Designing a minibinder against ribosomal silencing factor RsfS

The target is ribosomal silencing factor RsfS from Gleimia.

Target sequence: MAISAQAREILDIAVAASEAKLGINPVALEVTDRMPFTDVFLVVSAESPRQVNAIANEIVDELIKHGHKRAKMEGKDEASWILVDCRDVIVHVMLDEKREFYALERLWADAPEVPIEVTPR

Starting binder sequence: MKKPEEMTPEELVEAYKEVEEKAKKKMPPLAPLLKFVVAFAAKEIKEKGGYSKALRKKLVGFLKEMRELLQ

Predicted complex (target, then binder):
Amino acid sequence: MAISAQAREILDIAVAASEAKLGINPVALEVTDRMPFTDVFLVVSAESPRQVNAIANEIVDELIKHGHKRAKMEGKDEASWILVDCRDVIVHVMLDEKREFYALERLWADAPEVPIEVTPR
Amino acid sequence: MKKPEEMTPEELVEAYKEVEEKAKKKMPPLAPLLKFVVAFAAKEIKEKGGYSKALRKKLVGFLKEMRELLQ
């Protein structure tokens, strides 16, 4: 039903880091019943590859700082879609057009959203 | 093509390897995630002889989602 305490902590750190780098339209989905080892997908948009990198780097830096040292980044070279893998939480940082093209939220449209604290913009 | 619900544990591992290869070409950031799923799924066979009902359901469901995403 609910995500684990560890996933909640990782998610909160990732969301705060994303907000600090002006991540766009963050959405968190509970995928516990669909993924073999992950509780949450967090999807965040950015307007440029530089911003994609900035968000992803900040997320990894903050996760490591808070003791989640297994956080790994994939896709950094092109920076159009970076995946940050922290096992319990998977973060997708994407250029806005890639997010719409792949429609990841539609694939999991019936997944419950996880409440997150975001700064209105 | 065999339905994921009908696959043996070993067939599931092979199917995940297929979607990993497609991801390398179509959505490269997903490939390492799928590689980890392959390694995890294979380890469960080796160590436990297969999958629990709960784990099998997750593996079947995620495979279906990945096949759809990576068409």

All structures and outcomes here are computed predictions, and none has been tested by experiment.

Step 1. The binder is mutated from L to D at position 30, in helix 2. The starting design has no reliable placement on the target, so L30 has no known partners. Following this mutation, predicted binding is reduced. The variant cannot be placed either, leaving no contacts to explain the loss. The starting design remains the parent sequence, the best so far and the base for the next mutation.

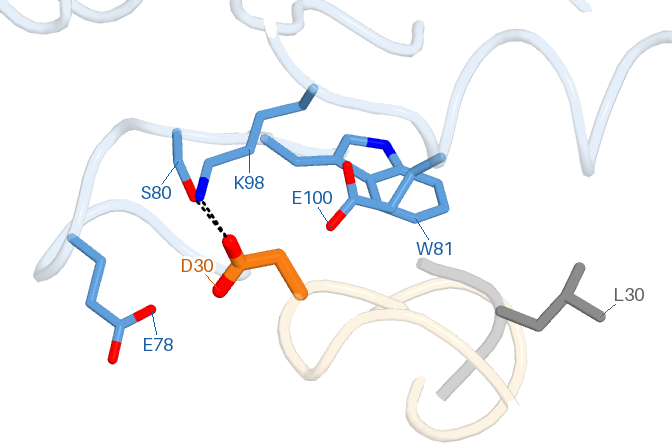
L to D at position 30 near target E78, W81 and K98, with the old binder laid onto the new pose, the old side chain gray, the new one orange and target residues blue. Each close-up shows one of several predicted models, with close polar atoms joined by dashes; some don't hold up in repeat predictions, and the text doesn't count them.

Step 2. The mutation is F to Y at position 40, in helix 2, where F40 likewise has no assignable contacts. The predicted result is a large gain over the parent sequence. The binder now takes a defined pose, with Y40 lying against target F37, D85 and R87 and hydrogen bonding to D85. Tyrosine adds only a hydroxyl, so that bond probably helps fix the ring in place. This variant becomes the parent sequence.

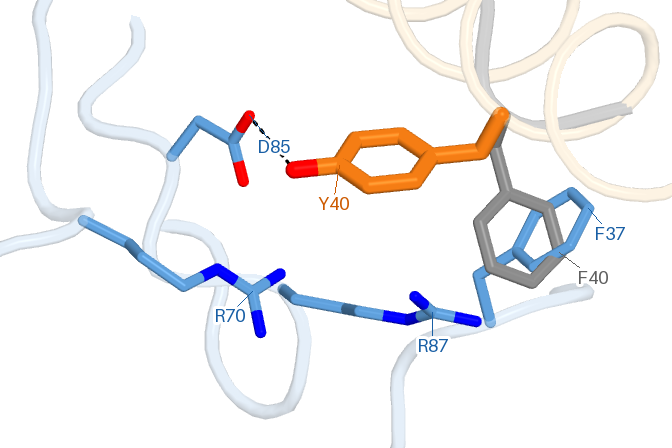
F to Y at position 40 with target F37, D85 and R87, the old binder laid onto the new pose.

Step 3. The mutation is K to E at position 58, in helix 3. K58 hydrogen bonds to the backbone of target T32 and rests against M35 and P36. The modeled complex suggests that the mutation greatly loosens binding. The pose becomes uncertain, plausibly because glutamate cannot donate a hydrogen bond to a backbone carbonyl as lysine can. The parent sequence keeps K58.

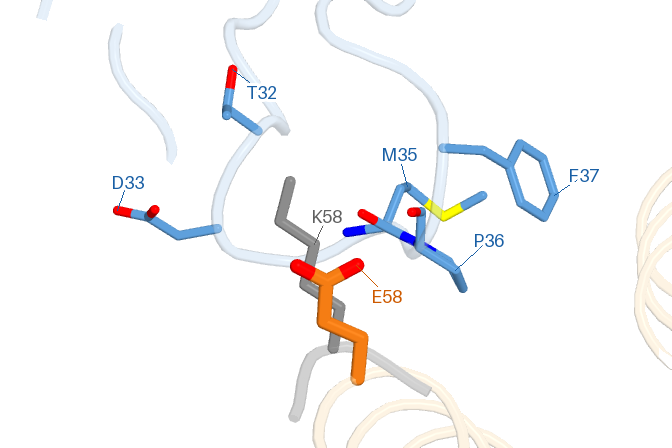
K to E at position 58 with target T32, M35 and P36.

Step 4. The same lysine, which reaches target T32, M35 and P36, is mutated from K to M at position 58. Predicted binding after this mutation is sharply reduced, and no dependable pose emerges. Methionine offers a long nonpolar chain but no amino group. Together with step 3, this suggests that lysine's charged, hydrogen-bonding tip is what matters. K58 stays.

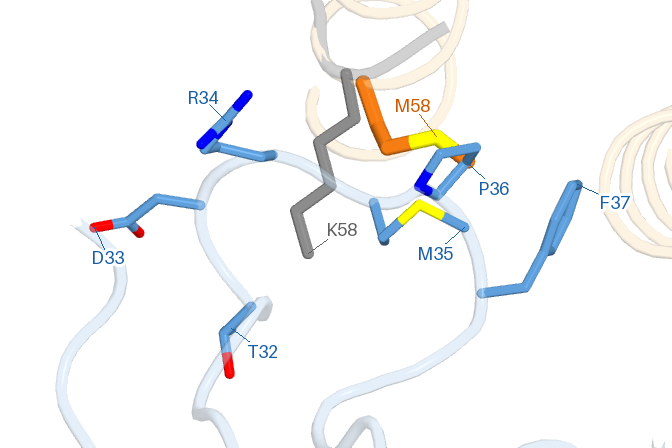
K to M at position 58 with target T32, M35 and P36, the variant laid onto the earlier design's pose.

Step 5. The mutation is F to K at position 62, in helix 3, where F62 sits against target M35 and P36. For this variant, the predicted strength of binding shrinks greatly. The binder loses its defined placement, probably because a flexible, charged chain is a poor substitute for a flat ring on this nonpolar patch. F62 is retained.

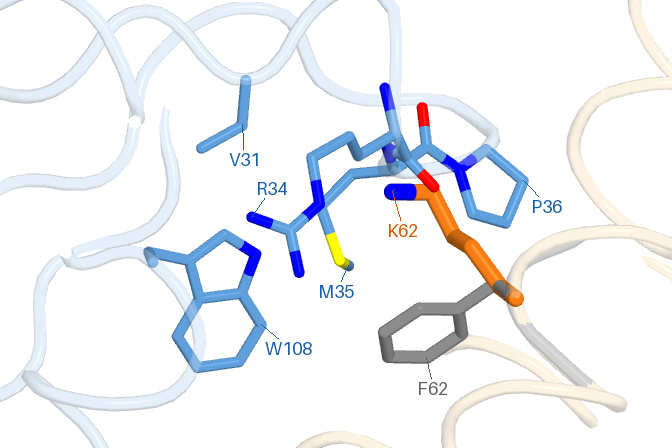
F to K at position 62 with target M35, P36 and W108, the variant laid onto the earlier design's pose.

Step 6. Two mutations come together: Y to F at position 40 and L to Y at position 69. Y40 contacts target F37, D85 and R87, while L69, in helix 3, meets target L107. Relative to the parent sequence, the pair makes a poorer predicted binder, with no settled pose. Undoing step 2 removes the hydroxyl that bonds to D85, which may be explanation enough, but the effect of Y69 cannot be separated. Neither mutation is kept.

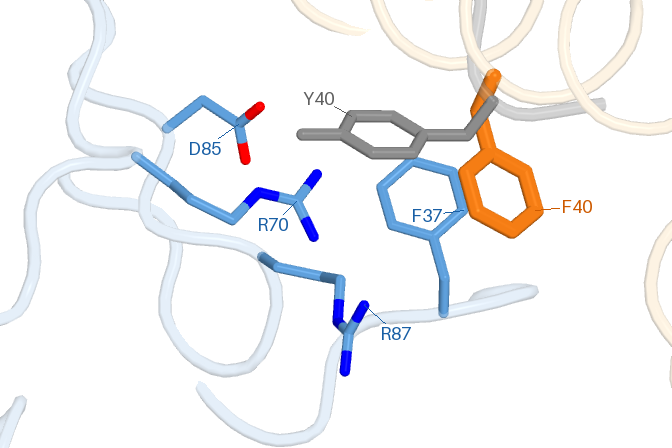
Y to F at position 40 with target F37, D85 and R87.

Step 7. The mutations are E to G at position 44 and F to L at position 62. E44, in helix 2, only grazes target R87, and F62 covers target M35 and P36. Following these mutations, predicted binding is much reduced and the placement is unreliable. Glycine tends to destabilize helices and leucine lacks the ring's broad face, so either or both could be responsible. The parent sequence is unchanged.

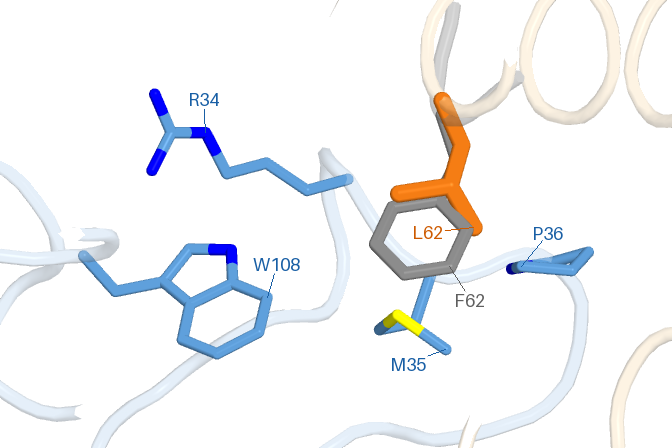
F to L at position 62 with target M35, P36 and W108.

Step 8. The mutations are L to W at position 55 and F to M at position 62, both in helix 3. L55 touches target P36 and F37, and F62 touches M35 and P36. The predicted result is a large loss relative to the parent sequence, with no clear pose. Tryptophan may crowd this target loop while methionine covers it less well, though neither is tested alone. Both are discarded.

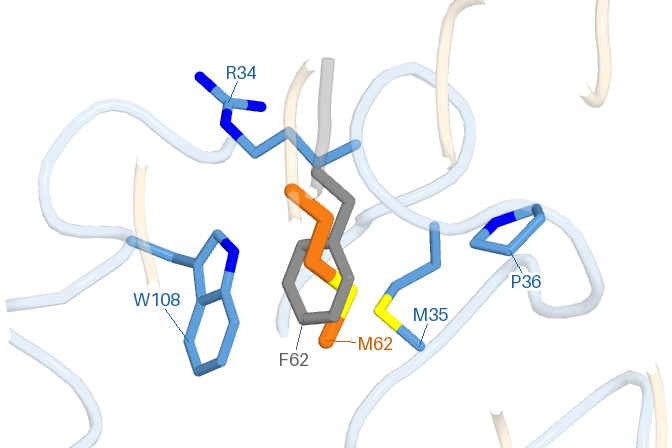
F to M at position 62 with target M35, P36 and W108.

Step 9. The mutation is K to Y at position 35, in helix 2, where K35 forms a salt bridge with target E74. The model suggests that this loosens binding considerably. The variant has no trustworthy placement, and a likely reason is that neutral tyrosine cannot replace the charge pairing. K35 stays.

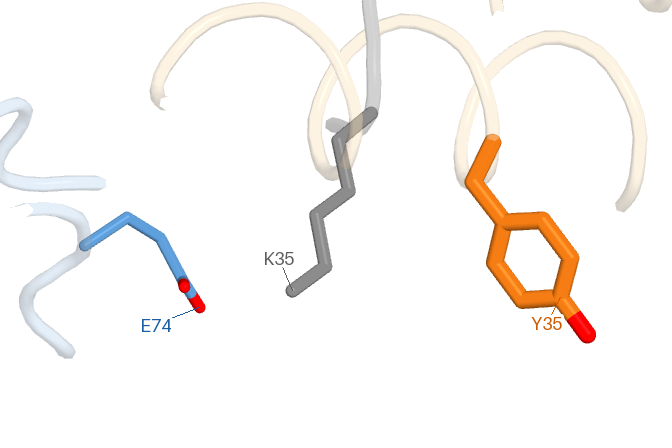
K to Y at position 35 with target E74.

Step 10. The lysine paired with target E74 is now mutated from K to E at position 35. Predicted binding after this mutation is reduced, and the pose is again unresolved. As with tyrosine, the salt bridge is no longer possible, which points to a need for positive charge. The contacts do not explain why an acid facing an acid costs less than tyrosine does. The parent sequence keeps K35.

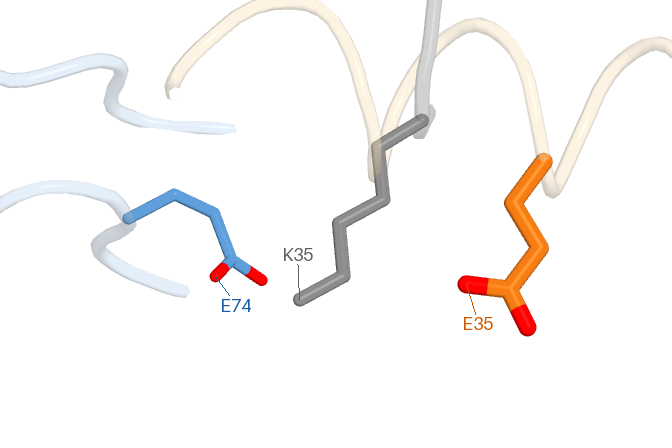
K to E at position 35 with target E74.

Step 11. The mutation is P to I at position 29, in helix 2, where P29 leans on target W81. For this variant, the predicted strength of binding grows. I29 keeps W81 and also reaches target M94, while binder F36 picks up target T38. The branched side chain probably covers more of this hydrophobic surface than proline's compact ring. This variant becomes the parent sequence.

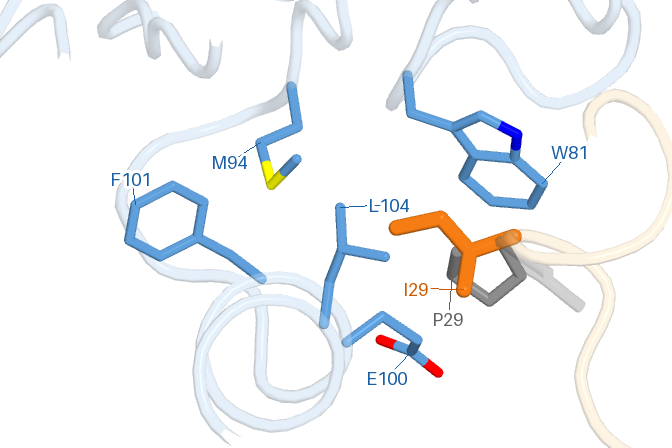
P to I at position 29 with target W81 and M94.

Step 12. The mutation is F to H at position 62. In the current parent sequence, F62 touches target W108 as well as M35 and P36. Relative to that parent, the variant is a much poorer predicted binder. H62 keeps M35 and P36 but loses W108, and the contacts of binder I29, L33 and F36 rearrange. A smaller, more polar ring seems inadequate here, consistent with the earlier losses whenever F62 is replaced. F62 stays.

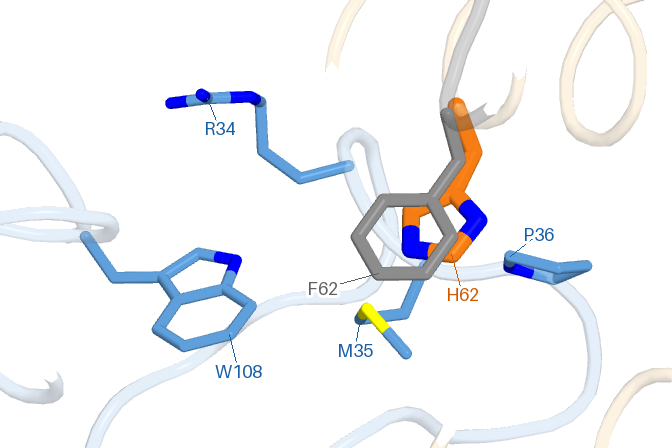
F to H at position 62 with target M35, P36 and W108.

Step 13. The mutations are F to I at position 36 and E to W at position 65. F36, in helix 2, contacts target F37, T38, D85, R87 and I90, and E65, in helix 3, forms a salt bridge with target R34. Following these mutations, predicted binding is enhanced. I36 settles against target E74, L83, D85 and I90, and W65 against R34, L107 and W108. Binder P32 also gains target G75, and binder E44 forms a salt bridge with R87. Isoleucine may fit the target's strands better, and tryptophan's broad surface may outweigh the lost charge pair, but neither can be credited alone. Both enter the parent sequence.

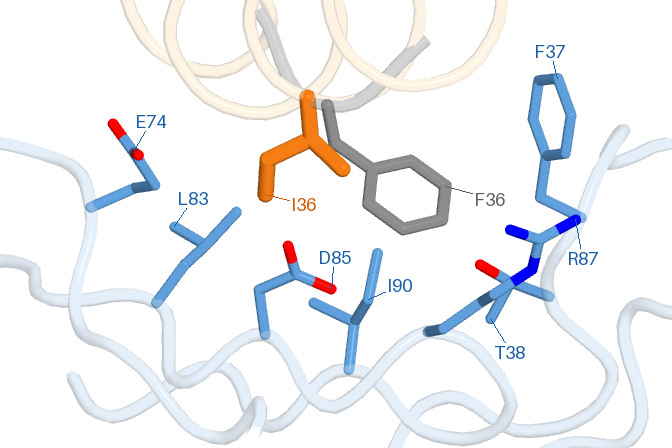
F to I at position 36 with target F37, E74, L83, D85 and I90.

Step 14. The mutations are Y to W at position 40 and L to T at position 69. Y40 lies along target F37, D85 and R87 and hydrogen bonds to D85, while L69 contacts target L107. The predicted result is approximate parity with the parent sequence. W40 preserves tyrosine's contacts, including the hydrogen bond, and adds target R70. T69 only brushes L107, and binder P32 loses target G75. Another aromatic donor appears acceptable at position 40, although gains and losses could be canceling. The parent sequence is unchanged.

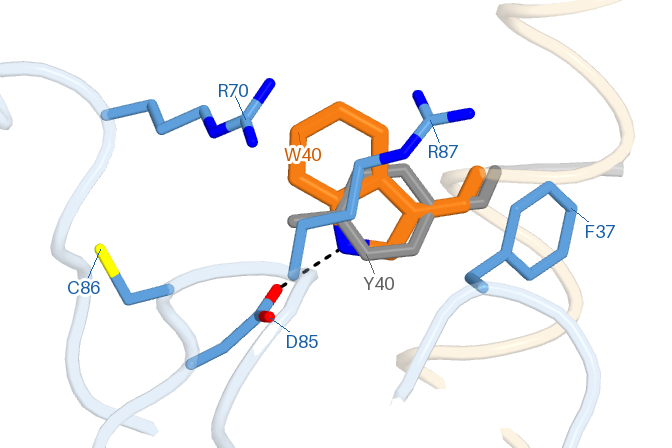
Y to W at position 40 with target F37, R70, D85 and R87.

Step 15. The mutation is L to K at position 33, in helix 2, where L33 nestles among target M35, F41 and W108. The model suggests that this greatly loosens binding, and the binder can no longer be placed with confidence. Burying a charge among these nonpolar side chains is probably too costly. L33 is retained.

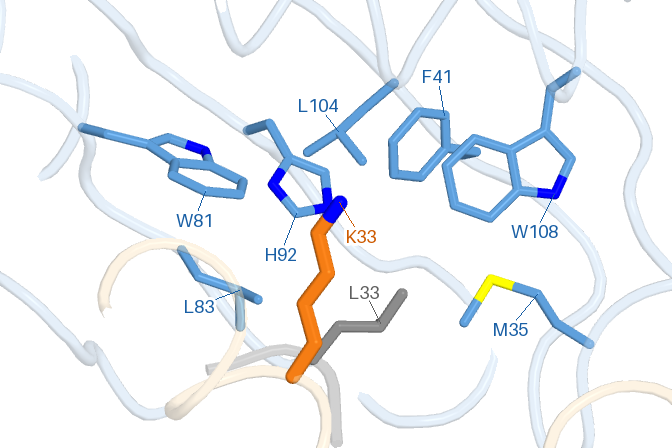
L to K at position 33 with target M35, F41 and W108.

Step 16. The mutation is L to A at position 30, where L30 makes only glancing contact with target L107. Predicted binding after this mutation is reduced. A30 has no persistent target contact, binder L33 trades target M35 and W108 for I90 and H92, and binder P32 loses G75. Leucine may therefore work indirectly, by holding its neighbors in position, which would also fit the loss with aspartate in step 1. L30 stays.

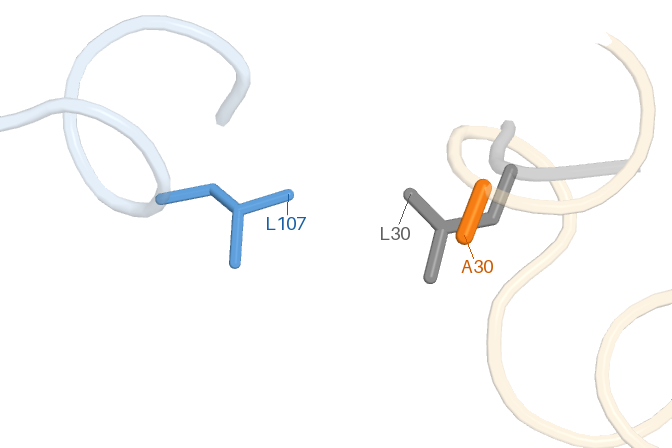
L to A at position 30 with target L107.

Step 17. The mutation is I to K at position 36, where I36 sits against target E74, L83, D85 and I90. For this variant, the predicted strength of binding shrinks greatly. K36 touches target F37 and forms a salt bridge with D85, but the pose shifts: binder P32 loses G75 and L83, and binder L33 loses F41. Fresh contacts from binder M27 and I29 evidently do not compensate. The new charge pair seems to come at the expense of nonpolar packing, and I36 is kept.

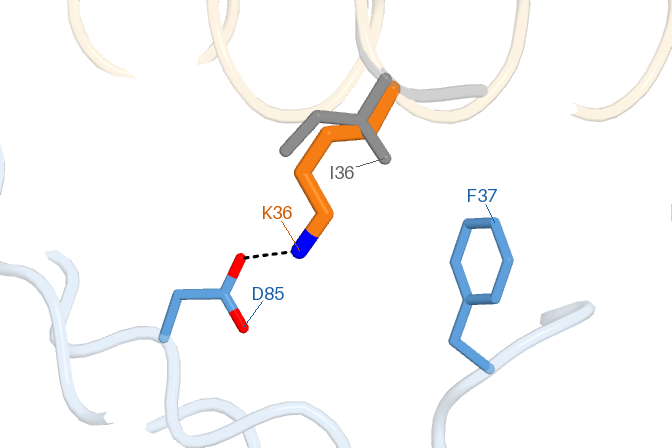
I to K at position 36 with target F37 and D85, the old binder laid onto the new pose.

The best design overall is the parent sequence from step 13, carrying P to I at position 29, F to I at position 36, F to Y at position 40 and E to W at position 65. It has a confidently modeled interface and is predicted to bind far better than the start.

Final binder sequence: MKKPEEMTPEELVEAYKEVEEKAKKKMPILAPLLKIVVAYAAKEIKEKGGYSKALRKKLVGFLKWMRELLQ

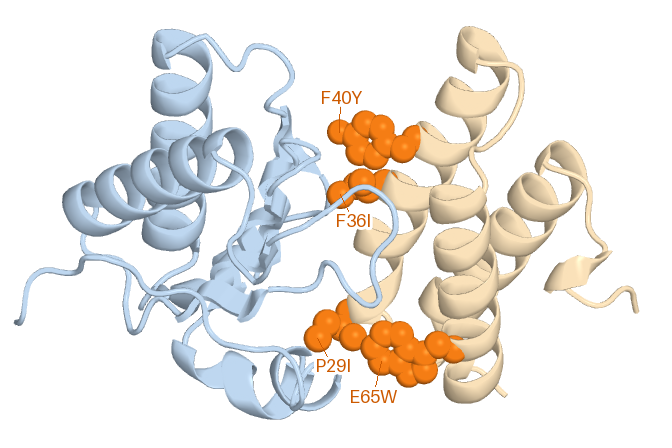
The whole final complex, with the target pale blue, the binder pale orange and the side chains that differ from the start as orange spheres.

Against RsfS, the predictions favor a hydrophobic core with a few well-placed polar groups. In binder helix 2, they favor isoleucine at 29 against target W81, leucine at 33 against M35, F41 and W108, and a nonpolar residue at 36 against L83 and I90. Position 40 suits an aromatic ring that can hydrogen bond to target D85, and position 35 a positive charge for target E74.

In binder helix 3, they favor lysine at 58 for the backbone of target T32 and phenylalanine at 62 against M35, P36 and W108. Tryptophan at 65 fits beside target R34, L107 and W108, though its benefit is seen only together with isoleucine at 36. Binder L55 and L59 cover target P36 and F37, and binder E44 pairs with R87, but their individual contributions are untested.

The predictions argue against lysine at binder positions 33, 36 and 62, even where it can make a salt bridge, and against giving up the lysines at 35 and 58. They also disfavor a smaller or more polar residue in place of binder F62 or L30, although L30 itself hardly meets the target.